Side-chain swaps in a nanobody against a ferric uptake regulator family protein

The target was a ferric uptake regulator family protein from Dyadobacter jiangsuensis: MIHSDSQSSALECLTAFFTRIQKDPKIGPSHIALYLTIWKETISSGNPGHLAIYSRSLMKGAKINSSSTYSRVLKDLCNGGYICFEPSYFHNQPSRYLLVPP

The starting nanobody, numbered sequentially along its chain, was: QVQLQESGGGLVQPGGSLRLSCAASGSNFRLVQSGWYRQVPGKERELVATITRDGDTNFADSARGRFTISRGNAKNTVYLQMNNLKPEDTAVYYCWSVLSGSELYYTWGQGTQVTVSS

The two are predicted to dock like this:
Amino acid sequence: MIHSDSQSSALECLTAFFTRIQKDPKIGPSHIALYLTIWKETISSGNPGHLAIYSRSLMKGAKINSSSTYSRVLKDLCNGGYICFEPSYFHNQPSRYLLVPP
Amino acid sequence: QVQLQESGGGLVQPGGSLRLSCAASGSNFRLVQSGWYRQVPGKERELVATITRDGDTNFADSARGRFTISRGNAKNTVYLQMNNLKPEDTAVYYCWSVLSGSELYYTWGQGTQVTVSS
Repeated sequence: MIHSDSQSSALECLTAFFTRIQKDPKIGPSHIALYLTIWKETISSGNPGHLAIYSRSLMKGAKINSSSTYSRVLKDLCNGGYICFEPSYFHNQPSRYLLVPP
Repeated sequence: QVQLQESGGGLVQPGGSLRLSCAASGSNFRLVQSGWYRQVPGKERELVATITRDGDTNFADSARGRFTISRGNAKNTVYLQMNNLKPEDTAVYYCWSVLSGSELYYTWGQGTQVTVSS
């Protein structure tokens, strides 16, 4: 069972995300899809901290078929302060993602 | 555990400038992403500025063109340069950072008061 404190924090992030994007013209449908995919994977992992996952899994979940689109969308989310992303420093290790709290 | 300490707040007249500093103390970490938010009592906090690991910056509309965000040479300090300050900039300013070590996590500071008044 997922810890209630982790779900409460993740829900706060999601609520704030949808409030903030109403006034952020850079955020379109692909950004929302990627954010929701990262959010869903975060709560599914049961990890109270960051999400460690390969970009291919996020792309599949977000219905993003192009690496260039994925990179642009992710960069926009990071620059907007919605997500923090750290690429893997080592071959065959997943990248790390964190939902930025409101 | 890494701690963030803000400094540089204070009282300034409209049109003045302040430079806020946020120093991260501790070991075995890197700052991945940092930013500043501000809060006026009774209002929701507002994201003011962010700086990513690659040095990309973003600003709220209210801050764009007047504020800059940067990292110090040692990369453990984040600065917010605030120019042409206005009374509506009066708030408590908090820095936050995402830190990378064995874990990737947030922390934030205790806040520093900025007051812009005649």

All structures and changes in binding described here were computed, and none was measured.

1. The first trial paired p.Gln33Ile in CDR1 with p.Tyr106Phe in CDR3. The binder's Gln33 hydrogen-bonded to the backbone of target Cys78 and rested against Cys84, while its Tyr106 lay on target Val100 and Pro101. The predicted call was sharply reduced binding relative to the starting design, which remained the reference. No reliable pose emerged. Both swaps removed a polar group, but neither could be blamed individually.

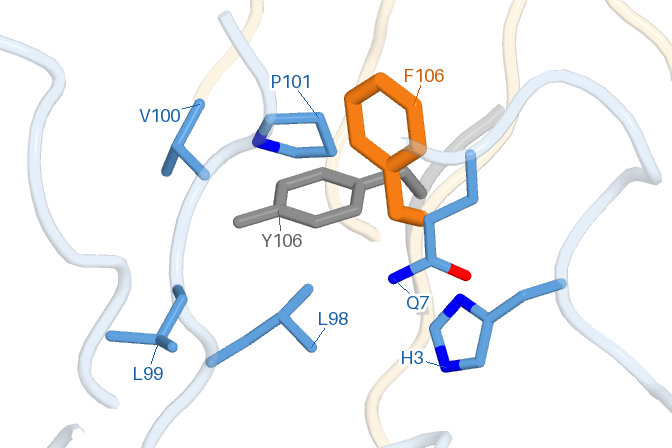
The p.Tyr106Phe swap near target Leu98, Val100 and Pro101, with the old side chain gray, the new one orange and target residues blue. These views use one predicted model apiece and draw its polar contacts as dashes; the text follows the consensus of the predictions, so the two can differ.

2. Next came p.Ser102Arg, at a CDR3 serine that only grazed target Arg96. What it did, in the prediction, was leave binding about as it was, and it was not kept. Arginine made the same faint contact, suggesting room for a long, charged side chain but no partner for it.

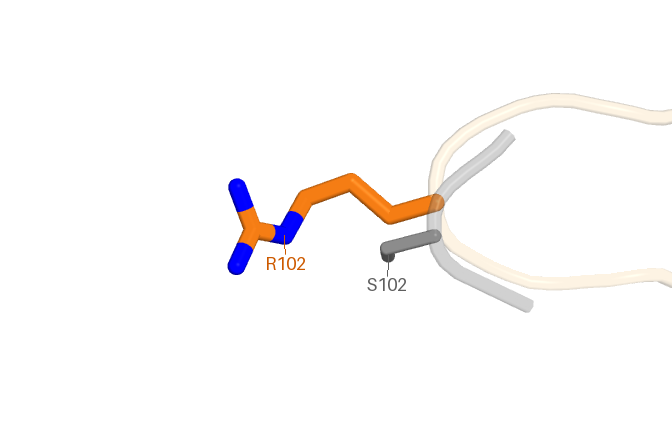
The p.Ser102Arg swap, with no target residue close enough to draw.

3. This trial combined p.Val32Ile with p.Ser102Ala. In CDR1, Val32 sat against target Cys84 and Glu86, while Ser102 skimmed target Arg96. The computed result was essentially no change from the reference, which stood. Isoleucine and alanine reproduced the old contacts, so a methylene added at one site and a hydroxyl removed at the other apparently mattered little.

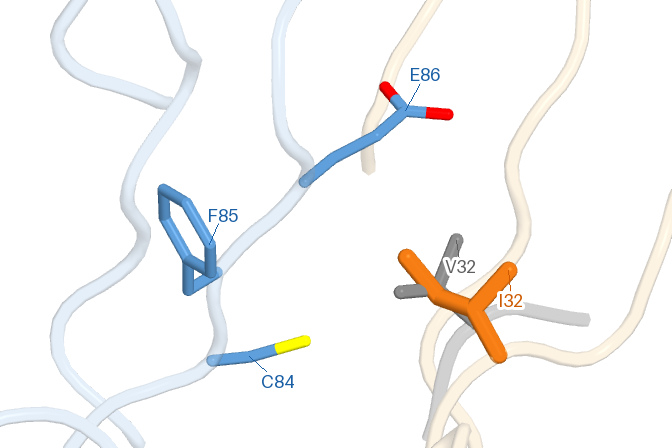
The p.Val32Ile swap beside target Cys84, Phe85 and Glu86.

4. The swap p.Gln33Glu changed the amide that bonded to target Cys78, beside Cys84, into a carboxylate. This variant's predicted binding was far weaker than the reference's, and it was dropped. It had no dependable pose. Glutamate resembles glutamine in shape but cannot donate a hydrogen bond, and partly burying its charge near a backbone carbonyl was probably costly.

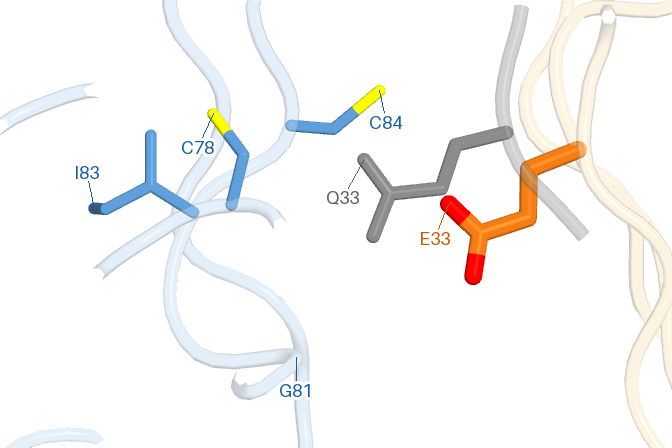
The p.Gln33Glu swap near target Cys78, Gly81, Ile83 and Cys84.

5. Here p.Asn58Leu accompanied p.Ser100Glu. Asn58 in CDR2 touched target Asn79 and hydrogen-bonded to its backbone, and Ser100 in CDR3 bonded to target Glu86 and Arg96. So edited, the binder was expected to bind much less strongly, and both swaps were discarded. The complex could not be modelled with confidence. Leucine's lack of a polar group, repulsion between the new glutamate and target Glu86, or both could have been responsible.

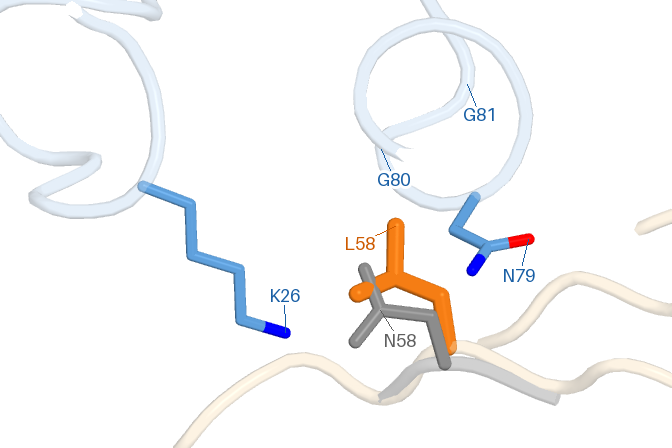
The p.Asn58Leu swap, overlaid on the reference pose, near target Asn79, Gly80 and Gly81.

6. The next pair was p.Thr50His and p.Leu104Ile. Thr50 in CDR2 bonded to the backbone of target Asn79. Leu104 in CDR3 leaned on target His50 and Arg96, with a backbone hydrogen bond to that histidine. Predicted binding paralleled the reference, which was retained. The binder's new histidine bonded to the backbones of target Cys78 and Asn79 and touched Gly81, and binder Asp54 gained a salt bridge to target Lys75. However, Ile104 held only target Arg96, and binder Gln33 lost its hydrogen bond. Gains and losses may have cancelled.

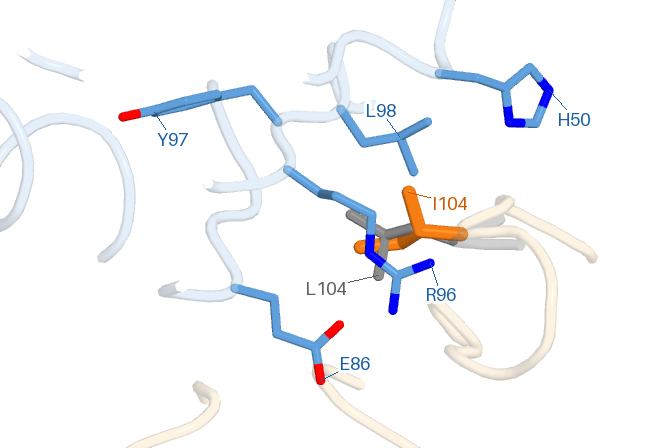
The p.Leu104Ile swap among target His50, Arg96, Tyr97 and Leu98.

7. With p.Tyr106Pro, the aromatic ring lying on target Val100 and Pro101 gave way to a small, rigid one. The prediction showed no real effect on binding, and the reference stayed. Proline settled against target Leu98 and Pro101, implying that an aromatic side chain was dispensable here.

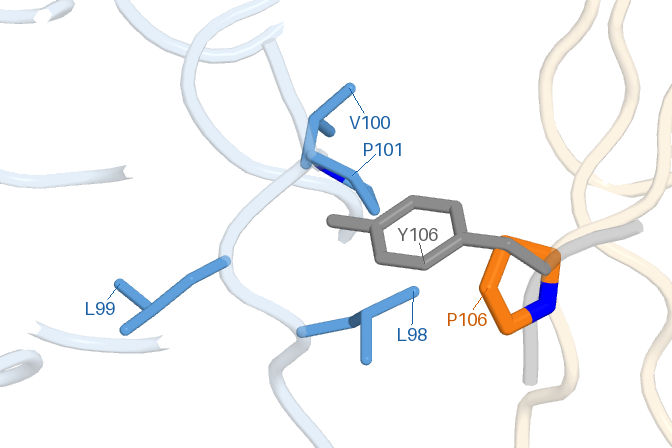
The p.Tyr106Pro swap beside target Leu98, Val100 and Pro101.

8. The swap p.Gln33Pro again replaced the glutamine contacting target Cys78 and Cys84. Its computed effect was to reduce binding greatly, so it was set aside. No trustworthy pose was found. Proline lacks glutamine's reach and a backbone NH, and may have distorted the end of CDR1.

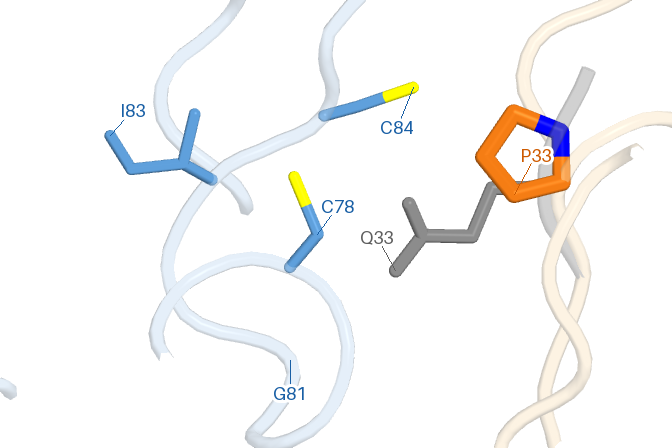
The p.Gln33Pro swap, overlaid on the reference pose, near target Cys78, Gly81 and Cys84.

9. In p.Tyr106Asp, a short acid replaced the tyrosine over target Val100 and Pro101. The prediction was an improvement, and this design became the reference. Aspartate only brushed target Leu98 and Pro101, but other contacts shifted. Binder Tyr37, in the framework, met target Pro101, Asp56 met target Asn79, and Asn58 bonded to the backbone of target Gly80. The backbone-directed bonds of binder Gln33 and Thr50 disappeared, as did, in this model, the salt bridge from binder Asp56 to target Lys75. The binder may have reseated, though lost bulk alone would not explain the gain, since proline had brought none.

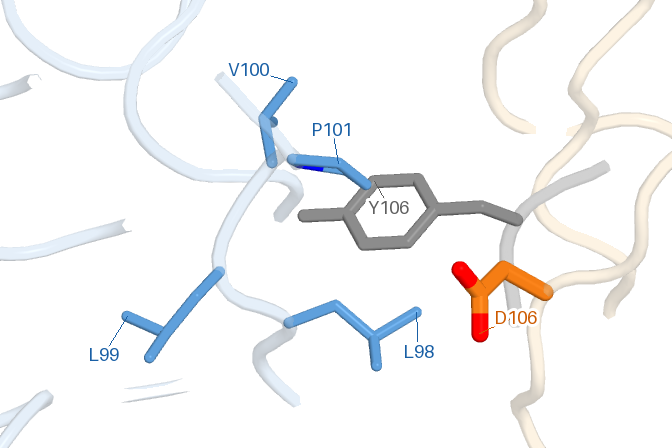
The p.Tyr106Asp swap beside target Leu98, Val100 and Pro101.

10. This trial joined p.Val32Ile to p.Tyr105Val. Val32 now touched only target Cys84, and Tyr105 in CDR3 just reached target Leu98. Modelled binding was stronger than the reference's, and both swaps were carried forward. Ile32 spanned target Cys84 and Glu86, while Val105 remained peripheral. Binder Arg53 gained contact with target Pro87, and the backbone of binder Gly101 bonded to target Arg96. Credit could not be divided, particularly as Ile32 had belonged to a neutral pair earlier.

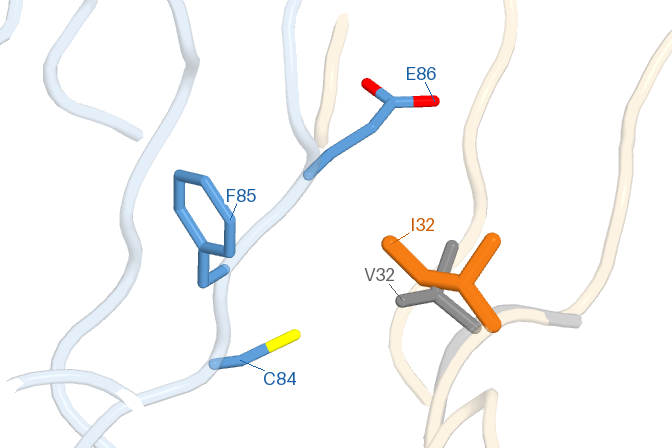
The p.Val32Ile swap next to target Cys84, Phe85 and Glu86.

11. The swap p.Glu103Lys reversed a CDR3 charge that lay at the fringe of target His50 and Arg96. The edited binder was expected to bind about as strongly, and was not adopted. Lysine rested on target His50, and binder Leu104 reached target Tyr97, while binder Arg53 left target Pro87. Charge here seemed unimportant.

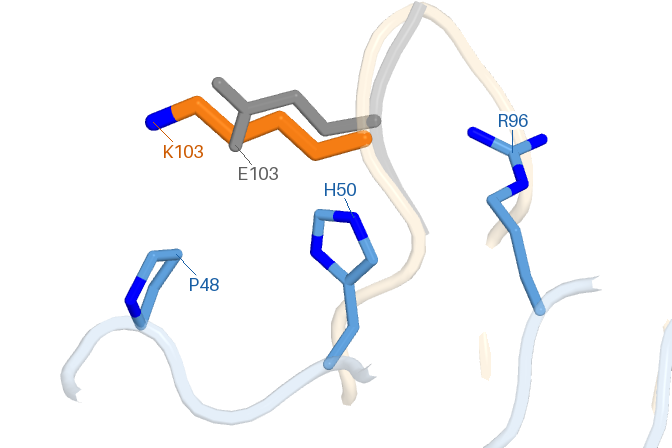
The p.Glu103Lys swap near target Pro48, His50 and Arg96.

12. Next, p.Asp56Glu lengthened a CDR2 acid that, in the current reference model, touched target Asn79 and formed a salt bridge with Lys75. Predicted binding matched the reference, which stood. Glutamate kept only the Asn79 contact. Binder Asn58 moved its bond from target Gly80 to Asn79, Ile32 left target Glu86, and Ser100 lost its bond to target Arg96. The salt bridge apparently contributed little.

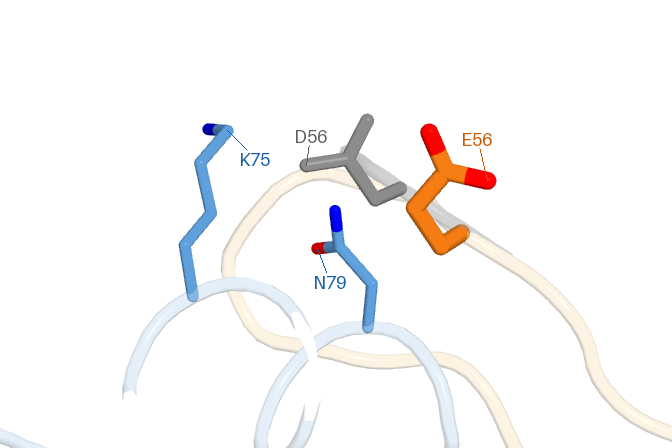
The p.Asp56Glu swap beside target Lys75 and Asn79.

13. The swap p.Val105Glu put an acid where valine had lightly touched target Leu98. The predicted call was a steep fall in binding, and valine stayed. No credible pose remained. So faint a contact did not explain this, though a charge beside leucine, or a third acid near binder Glu103 and Asp106, might have unsettled CDR3.

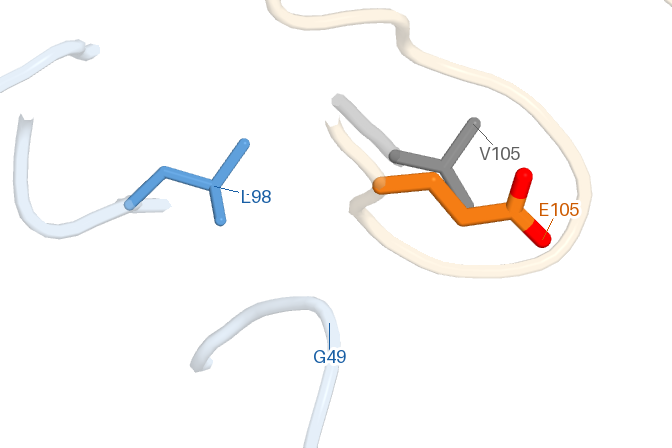
The p.Val105Glu swap, overlaid on the reference pose, near target Gly49 and Leu98.

14. Here p.Arg30Phe came with p.Asp56Asn. Arg30 in CDR1 formed a salt bridge with target Glu86 and a hydrogen bond with Tyr89, while Asp56 engaged target Lys75 and Asn79. Together the swaps left computed binding much as it was, and neither was kept. Phe30 found no lasting partner, but binder Asn56 and Asn58 both bonded to target Asn79. Binder Leu104 gained target Tyr97, while Ile32 and Arg53 lost target Glu86 and Pro87, respectively. The new contacts may have offset the missing salt bridges.

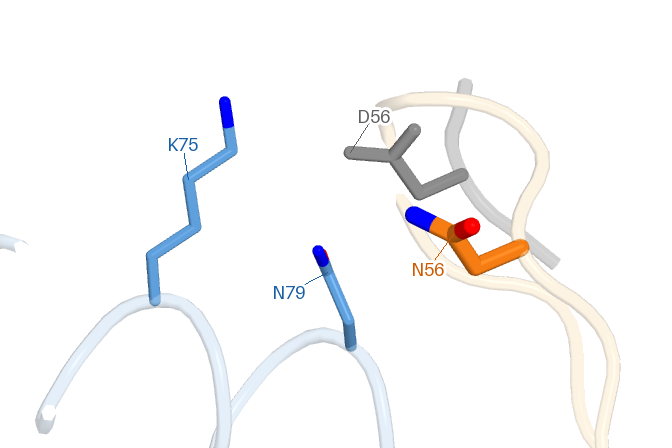
The p.Asp56Asn swap beside target Lys75 and Asn79.

15. In p.Gln33Met, a thioether side chain replaced a glutamine that by now only lay against target Cys84. This was a predicted improvement, and it became the reference. Methionine touched both target Cys84 and Val100, although binder Arg53 lost target Pro87. Unlike the earlier replacements, methionine is at once uncharged, unbranched and flexible, which probably let it fill this nonpolar space. Those replacements, however, had been tried while glutamine still had a hydrogen bond to lose.

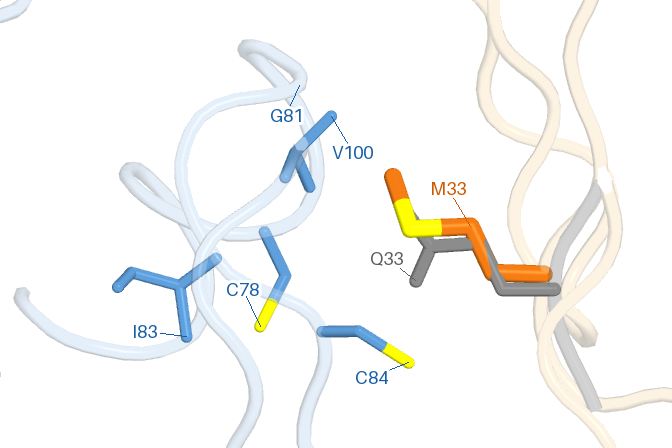
The p.Gln33Met swap among target Cys78, Cys84 and Val100.

16. This trial coupled p.Thr57Leu with p.Leu104Ser. Thr57 in CDR2 grazed target Asn79, whereas Leu104 nestled against target His50, Arg96 and Tyr97, its backbone bonded to His50. Predicted binding was far weaker than the reference's, and the pair was dropped. Leu57 made no steady contact, and Ser104 hardly reached target Arg96. Binder Arg30, Val98 and Ser100 lost their links to target Glu86, Leu98 and Arg96, respectively. Losing leucine's bulk was the likelier cause, though it was not tested alone.

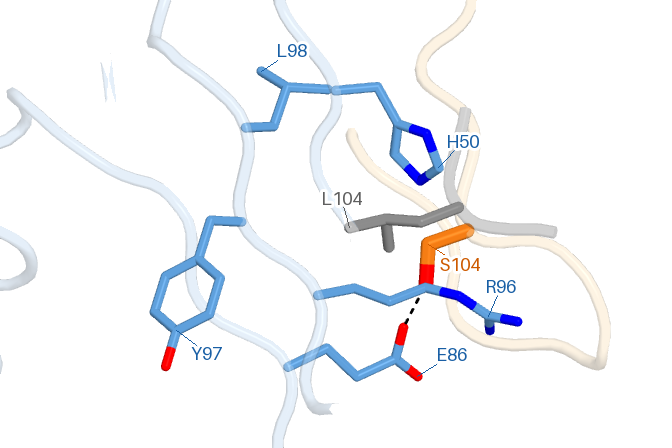
The p.Leu104Ser swap among target His50, Arg96 and Tyr97.

17. The swap p.Ser100Gly removed the hydroxyl that bonded to target Glu86 and Arg96. The binder was expected to bind about as strongly, and serine was retained. Glycine scarcely touched either residue, but binder Leu104 gained contact with target Glu86, perhaps compensating.

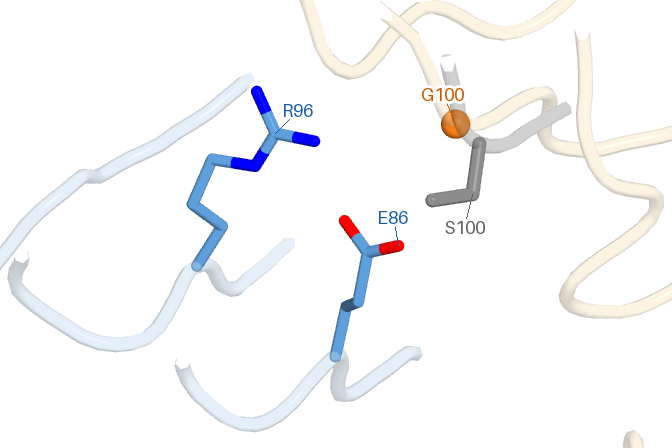
The p.Ser100Gly swap facing target Glu86 and Arg96.

18. Two CDR3 swaps, p.Gly101Arg and p.Leu104Val, came together. Gly101 bonded through its backbone to target Arg96, and Leu104 contacted target His50, Arg96 and Tyr97. In predicted binding the variant underperformed the reference, and it was not kept. Arg101 had no stable partner, and Val104 touched only target Glu86 and Arg96. Binder Ser100 lost its bond to target Arg96, although Arg53 gained a salt bridge to target Glu86. Valine's shorter reach or the loss of glycine's flexibility may have loosened the loop.

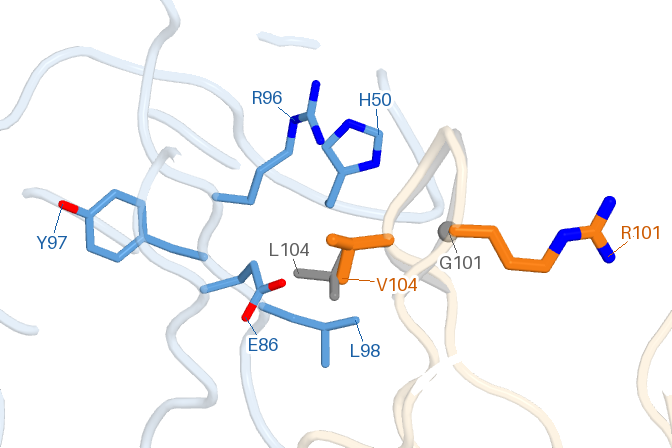
The p.Leu104Val and p.Gly101Arg swaps near target His50, Glu86, Arg96 and Tyr97.

The best design was that of trial 15, carrying p.Val32Ile, p.Gln33Met, p.Tyr105Val and p.Tyr106Asp. It had a confidently modelled interface and was predicted to bind far better than the starting nanobody: QVQLQESGGGLVQPGGSLRLSCAASGSNFRLIMSGWYRQVPGKERELVATITRDGDTNFADSARGRFTISRGNAKNTVYLQMNNLKPEDTAVYYCWSVLSGSELVDTWGQGTQVTVSS

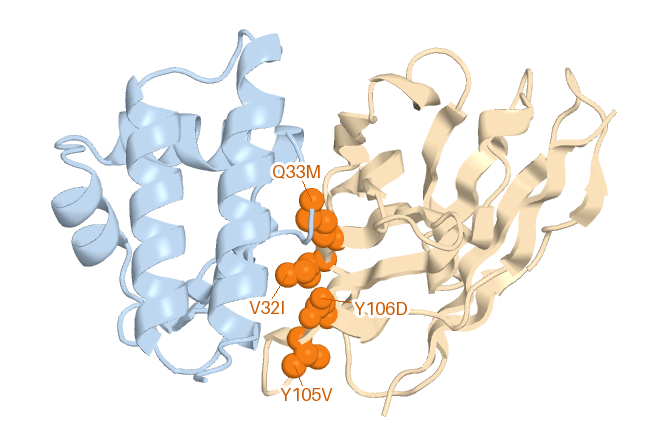
The final complex, with the target pale blue, the binder pale orange and side chains that differ from the start as orange spheres.

Overall, the predictions favored nonpolar cover over target Cys84, Leu98 and Val100, supplied by binder Ile32, Met33, Trp96 and Val98, with framework Tyr37 and Trp108 against target Pro101. They favored a flexible, uncharged side chain at binder position 33 and aspartate over tyrosine or proline at 106. A bulky aliphatic residue at 104, facing target His50 and Arg96, and glycine at 101 also seemed preferable, although that evidence came from paired swaps. Binder CDR2 offered polar partners to target Lys75, Asn79 and Gly80, but the salt bridge from position 56 appeared dispensable, as did the hydroxyl at 100, and positions 102 and 103 tolerated positive charge. The predictions argued against glutamate or proline at binder position 33 and glutamate at 105 and, less certainly, against isoleucine at 33, leucine at 58, glutamate at 100 and small side chains at 104.